# A nanobody against an archaeal PhoU domain protein

Our target is a PhoU domain-containing protein from a Candidatus Lokiarchaeota archaeon, possibly just one domain of it. The site is a largely helical surface mixing charged and hydrophobic side chains.

The target sequence: MGLKVYPFEIFDDIKADLKKINNLCLEAVENLVEMINLMETDFDTAYKKSFHIETLKRSARDAKFKVLGLVYQKPEEKSLRVYLTSKICIKMFDMIVRSEEISDFLRSLIVKYPSK

Our starting binder, a 120-residue nanobody: EVQLVESGGGLVQAGGSLRLSCAASGFTVSTNYMYWYRQAPGKEREWVAAIDTDGYTSYADSVKGRFTISRDNSKNTVYLQMNSLKPEDTAVYYCNVFIEPPSPSADAYWGQGTQVTVSS

The predicted pose of the binder on its target:
Amino acid sequence: MGLKVYPFEIFDDIKADLKKINNLCLEAVENLVEMINLMETDFDTAYKKSFHIETLKRSARDAKFKVLGLVYQKPEEKSLRVYLTSKICIKMFDMIVRSEEISDFLRSLIVKYPSK
Amino acid sequence: EVQLVESGGGLVQAGGSLRLSCAASGFTVSTNYMYWYRQAPGKEREWVAAIDTDGYTSYADSVKGRFTISRDNSKNTVYLQMNSLKPEDTAVYYCNVFIEPPSPSADAYWGQGTQVTVSS
Repeated sequence: MGLKVYPFEIFDDIKADLKKINNLCLEAVENLVEMINLMETDFDTAYKKSFHIETLKRSARDAKFKVLGLVYQKPEEKSLRVYLTSKICIKMFDMIVRSEEISDFLRSLIVKYPSK
Repeated sequence: EVQLVESGGGLVQAGGSLRLSCAASGFTVSTNYMYWYRQAPGKEREWVAAIDTDGYTSYADSVKGRFTISRDNSKNTVYLQMNSLKPEDTAVYYCNVFIEPPSPSADAYWGQGTQVTVSS
């Protein structure tokens, strides 16, 4: 699959932080899937997973602020490159927020229906 | 017209405190990401603190625990409370907003800056 629109490159000084947010996204989703599986067998471990996802969200929020801080100071502040990079960053963070919201809902079910 | 006016800088002894203000007009601070940056002589401008639209704050490691960003929506103003100031905090401090228009073109706006000098 190849789409050729025009050259779009991620700024060199933000690649690492944007990759960090992407990796935090993947980890959040993986932990959410694990939490769902544990809901049938191990409420204590599932409960602890929800706090880990919350920690991933906090780390991603800090990385998001750093990425946006760097992008907003670029000399090309009116360019399409600045806009798209900021949107990608915000959208990736939003995915982590959705994962944490789901995990928070699952945590409330553990509290309401304990295995006693 | 978008304007950002920083104030509150000055000379202070190490260990002292200052509160910077950024008065904004032409946009609403509470619906935008607001940043404080600083630039020391001969160094690149670096971000210091940020507050997002839902009020969450983030800080550079060098100032975490000493600086606090806040806003007063009724005054359309952002603040930077700087405590336990060190000589390395000496810089021009700038307030910044990045306003997303309805098109993919987007604008970043900067104030003129306010000088903070921390003497040993």

Numbering is sequential along each chain, with no antibody scheme. Every structure and effect here comes from comparing computer predictions, and none is measured.

At the start, the binder's Y35, A50, D52 and S58 surround target F65. Its CDR2 loop meets the target's charged R61, D62 and K64, while CDR3 reaches target Y72, Y83 and K87. Each variant is built on the current lead and compared with it.

## 1. F98I and P102G

Predicted affinity after F98I and P102G improves. In CDR3, I98 keeps the old contact with target Y72 and adds L68. G102 makes backbone hydrogen bonds to target Y72 and K87, where proline had no steady contact, although binder E100 loses its salt bridge to K87. Glycine's flexibility may let the loop settle, but we can't divide the credit. Both changes carry forward.

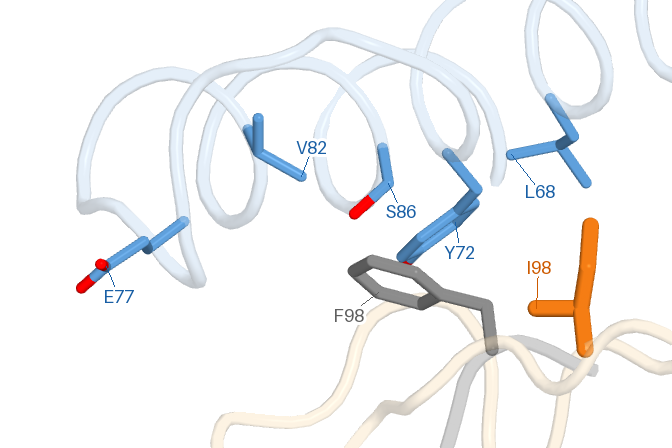
F98I near target L68 and Y72, with the old side chain gray, the new one orange and target residues blue. In every panel, a dashed line is a polar contact in that particular model; the text counts only contacts that most of the models share.

## 2. P101L and P104I

Let's talk about P101L and P104I. They hurt predicted binding. P101 rests against target Y72 and I90, whereas leucine only grazes K87. I104 still meets target Y83, but the pose shifts and binder G102 loses its bond to Y72. The prolines may help shape this loop.

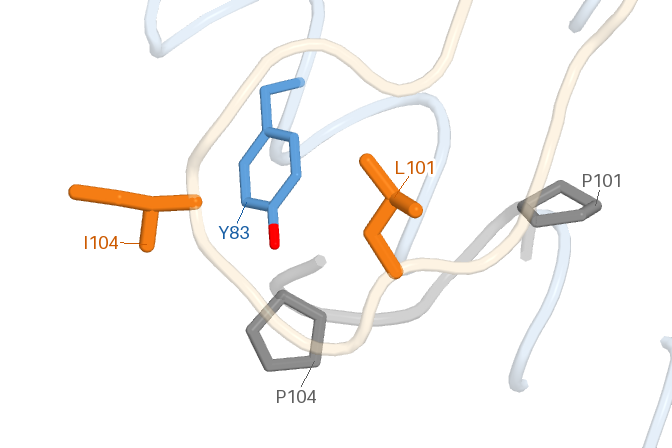
P101L and P104I with target Y83, the old binder overlaid on the new pose.

## 3. D52Q and Y56R

Computed affinity following D52Q and Y56R turns out far lower. In CDR2, Q52 trades a salt bridge with target R61 for a hydrogen bond to D62. R56 replaces tyrosine's contacts with a salt bridge to target D62, but sits near the positive R58. Removing an acid and adding a base may be too much for this arginine-rich patch.

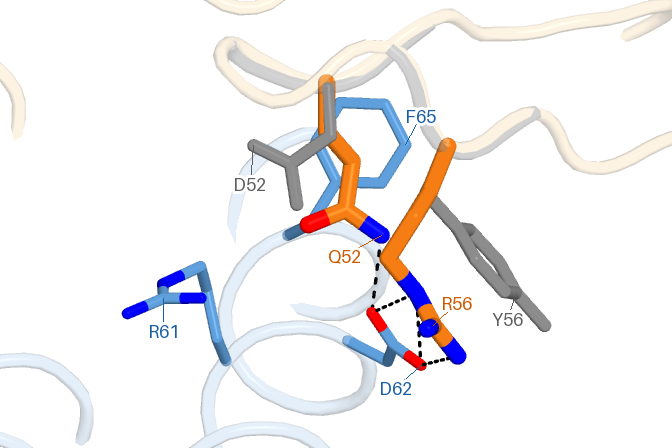
D52Q and Y56R near target R61, D62 and F65, the old binder overlaid on the new pose.

## 4. T57I and G102N

With T57I and G102N in place, predicted binding falls. Position 57 gives up only a faint touch on target D62. N102 loses both of glycine's backbone bonds, to target Y72 and K87, which looks like the greater cost.

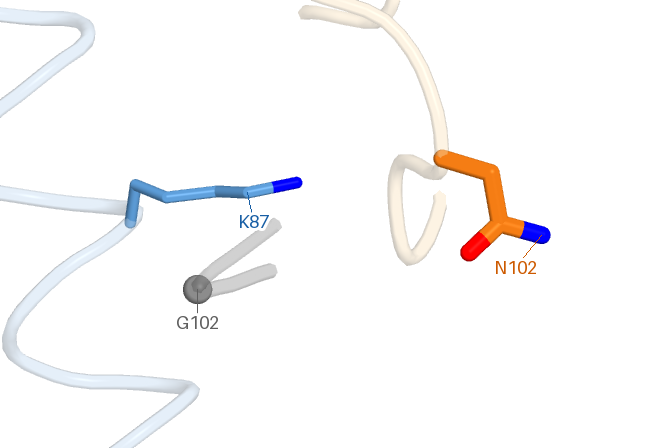
G102N near target K87, the old binder overlaid on the new pose.

## 5. Y35N and D52I

Modelled affinity after Y35N and D52I drops sharply. In CDR1, Y35 lies against target F65 and G69 and hydrogen-bonds to the F65 backbone; the small, polar asparagine holds none of this. I52 still touches F65 but cannot pair with target R61.

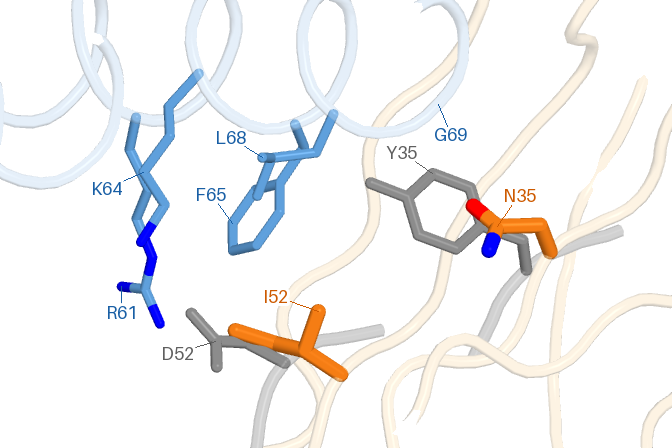
Y35N and D52I near target R61, F65 and G69.

## 6. P101T and D107N

Now consider P101T and D107N. They weaken predicted binding. T101 loses proline's contacts with target Y72 and I90, and neighboring G102 loses both backbone bonds. Neutral N107 gives up a salt bridge with target K78. Again, replacing P101 accompanies a loosened CDR3.

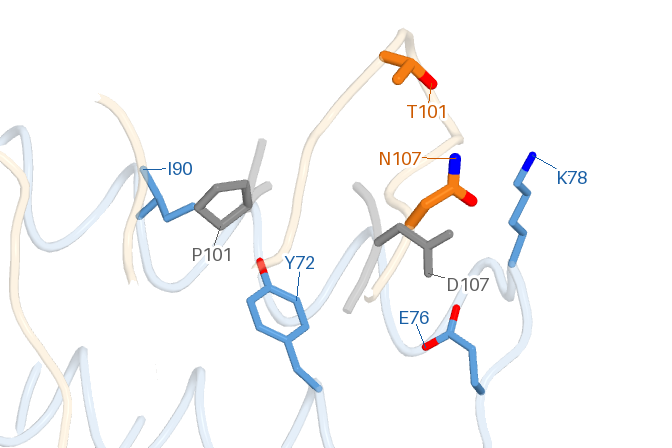
P101T and D107N near target Y72, K78 and I90.

## 7. Y35L and D52F

Computed affinity following Y35L and D52F is far lower. The model cannot place this binder with confidence, so we have no new contacts to read. We know only that the side chains bonding to target F65 and R61 are both replaced.

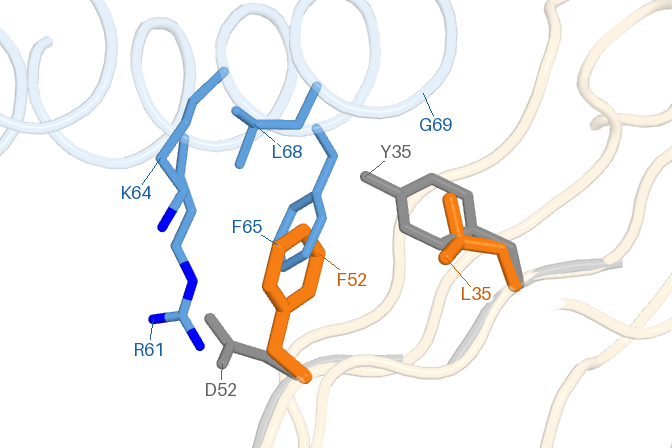
Y35L and D52F near target R61 and F65, the variant overlaid on the earlier design's pose.

## 8. Y35F and T57V

With Y35F and T57V in place, predicted binding stays about level. F35 lacks the hydroxyl for the backbone bond but still leans on target F65, and V57 loses only a glancing contact with target D62. That hydrogen bond seems dispensable, and we keep the current lead.

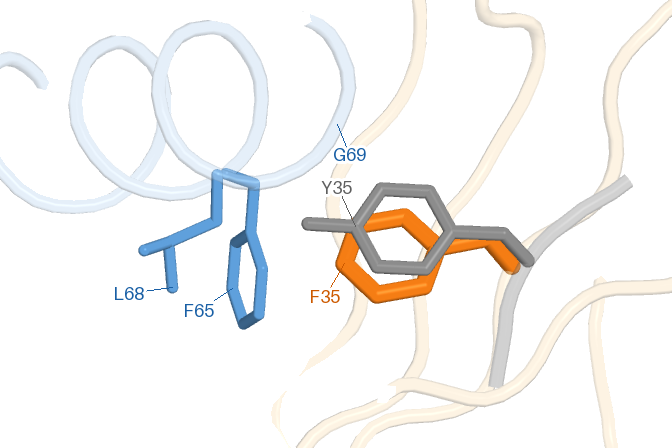
Y35F near target F65, L68 and G69.

## 9. Y35I and Y56D

Expected affinity after Y35I and Y56D is essentially unchanged. I35 also keeps contact with target F65, so a ring seems unnecessary. D56 exchanges tyrosine's hydrogen bond to target D62 for a salt bridge with R61, plausibly an even trade. Neither change is kept.

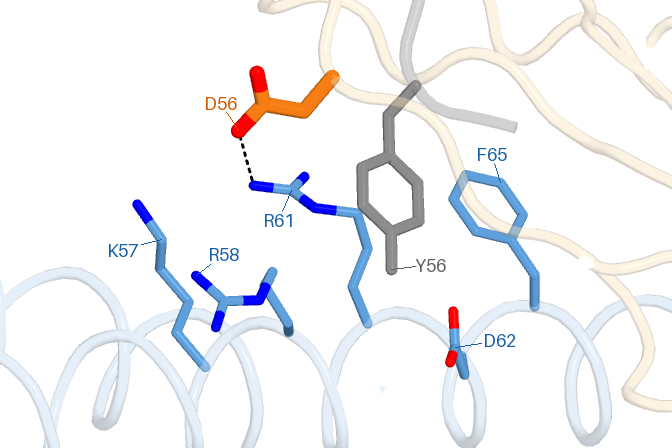
Y56D near target R61 and D62.

## 10. D52I and D107N

Let's turn to D52I and D107N. They badly hurt predicted binding. Both residues still touch the target, but their salt bridges to R61 and K78 vanish, and binder A50 and S58 come off target F65. Every variant so far that replaces D52 fares much worse, whatever its partner change.

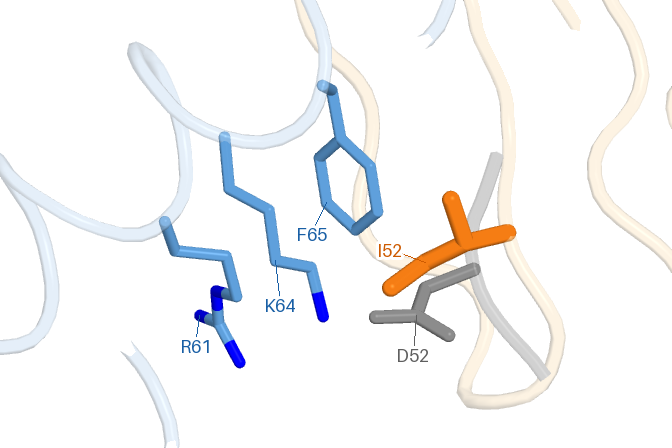
D52I near target R61, K64 and F65.

## 11. Y56R and S58G

Predicted affinity following Y56R and S58G turns out higher. R56 lies along target R61 despite the like charges there and at K57. G58 loses serine's hydrogen bond to target D62, but the binder's framework W47 gains contacts with D62 and F65, and its Y37 bonds to target Q73. Removing a side chain may let the surfaces close up. Y56R evidently isn't enough to explain the loss in variant 3. Both changes carry forward.

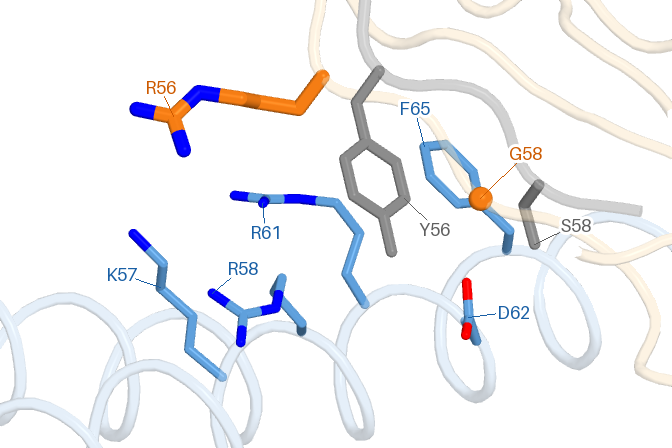
Y56R and S58G near target K57, R61, D62 and F65.

## 12. Y59F and S103G

With Y59F and S103G in place, modelled binding falls. F59 keeps the backbone bond to target D62, and G103 skims target Y72 and Y83 just as serine does. The contacts don't explain this loss.

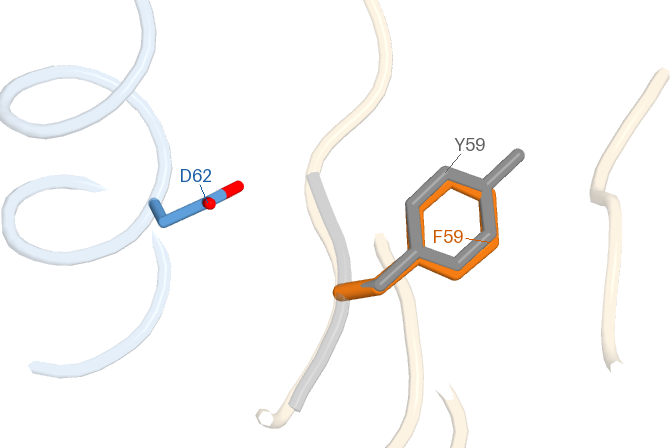
Y59F near target D62.

## 13. S103W and D107Q

Computed affinity after S103W and D107Q is greatly reduced. Tryptophan only brushes target Y83, adding bulk without a snug fit, and loses serine's slight touch on Y72. Q107 gives up the salt bridge and most contact with target K78. Either change could be responsible.

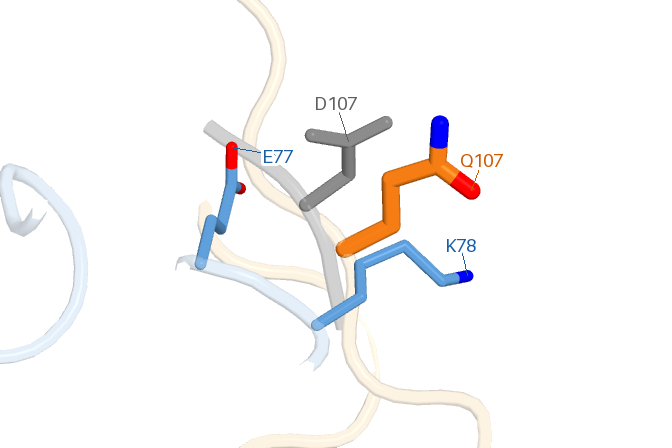
D107Q near target E77 and K78.

## 14. T57L and G58I

Let's look at T57L and G58I. They severely weaken predicted binding. L57 loses threonine's faint contacts. I58 presses against target D62 and F65, but binder W47 loses both, and Y37 loses its bond to target Q73. This reverses the gains of variant 11, suggesting that bulk at 58 props the surfaces apart.

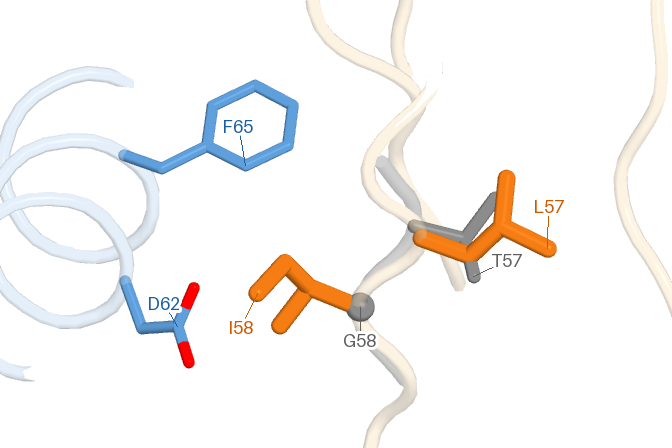
T57L and G58I near target D62 and F65, the old binder overlaid on the new pose.

## 15. G102L and D107I

Expected affinity following G102L and D107I turns out about the same. L102 keeps the backbone bond to target Y72 and adds hydrophobic contact with L68 and I90. I107 stays against target K78, shedding both the salt bridge and a like-charge neighbor, target E77. Gains may offset losses, and the current lead stands.

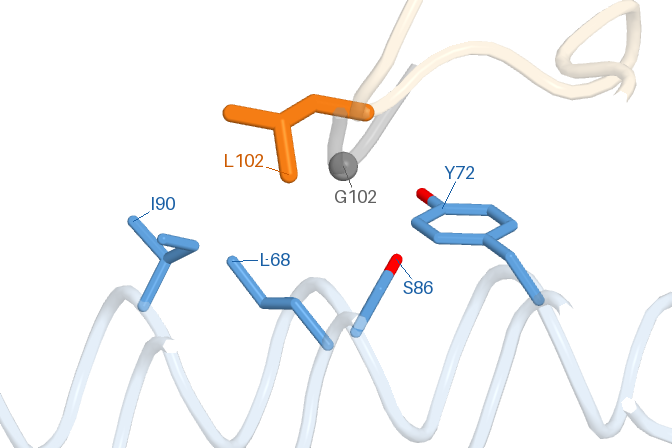
G102L near target L68, Y72 and I90.

## 16. T53S and I99R

With T53S and I99R in place, predicted binding rises. Neither position steadily touches the target, before or after. Elsewhere, binder P101 regains target Y72, while D107 loses both its K78 salt bridge and its unfavorable closeness to E77. The effect may come through loop shape, but the contacts don't settle it. Both changes carry forward.

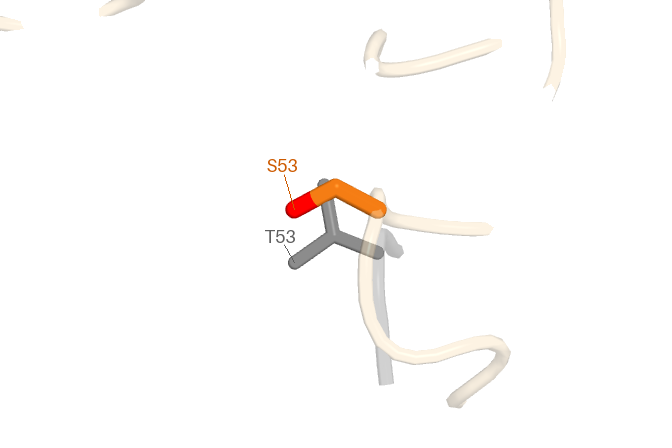
T53S, with no target residue close enough to be drawn.

## 17. P101R and G102F

Predicted affinity after P101R and G102F is much reduced. R101 keeps only a trace of proline's contact with target Y72. F102 loses the backbone bonds to target Y72 and K87, merely skimming the surface, and binder I98 slips off target L68. The pair probably distorts the loop.

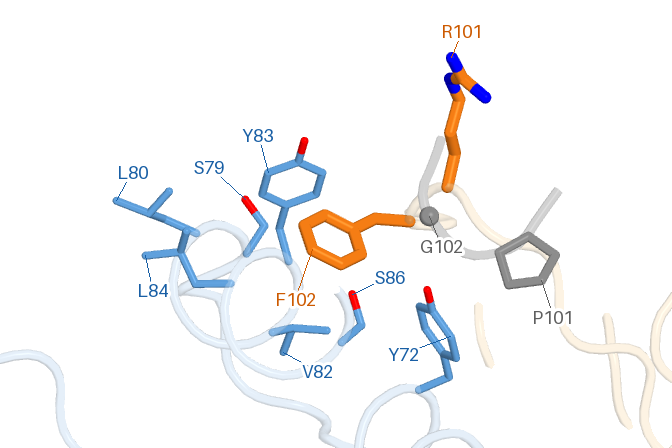
P101R and G102F near target Y72, Y83 and S86, the old binder overlaid on the new pose.

## What this target wants

The best design is variant 16, carrying T53S, Y56R, S58G, F98I, I99R and P102G. Its modelled interface is confident, and its predicted binding is far better than the start's.

Its sequence: EVQLVESGGGLVQAGGSLRLSCAASGFTVSTNYMYWYRQAPGKEREWVAAIDSDGRTGYADSVKGRFTISRDNSKNTVYLQMNSLKPEDTAVYYCNVIREPGSPSADAYWGQGTQVTVSS

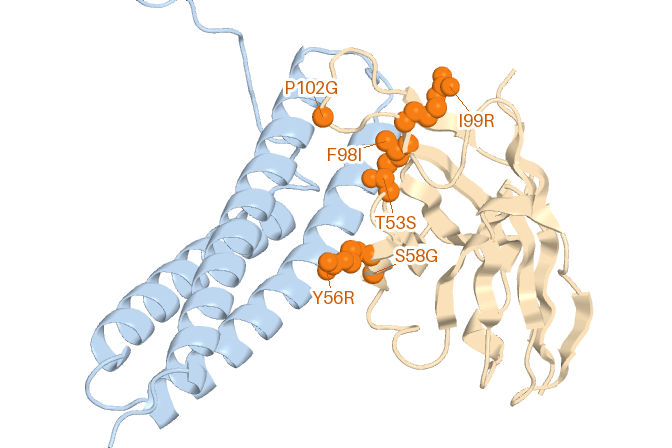
The final complex, with the target pale blue, the binder pale orange and side chains that differ from the start as orange spheres.

The predictions favor a close fit around target F65, supplied by binder Y33, Y35, W47, A50 and D52, with Y37 and W110 meeting target Q73. Position 35 appears to need a sizeable side chain that reaches F65: tyrosine, phenylalanine or isoleucine. Position 58 seems best as glycine, while 56 accepts either charge in the right company.

They also favor keeping D52 near the target's basic patch. Every replacement fares much worse, though always alongside another change. Its salt bridges are absent from the final model, so charge pairing may not be the whole reason.

In CDR3, they favor hydrophobic I98 against target L68 and Y72, proline at 101, and a residue at 102 that preserves the backbone bond to Y72: glycine, or possibly leucine. The D107 salt bridge looks optional. On this computed evidence, avoid replacing D52 or P101, adding bulk at 58, or putting large aromatic rings at 102 and 103, remembering that each was tested only as part of a pair.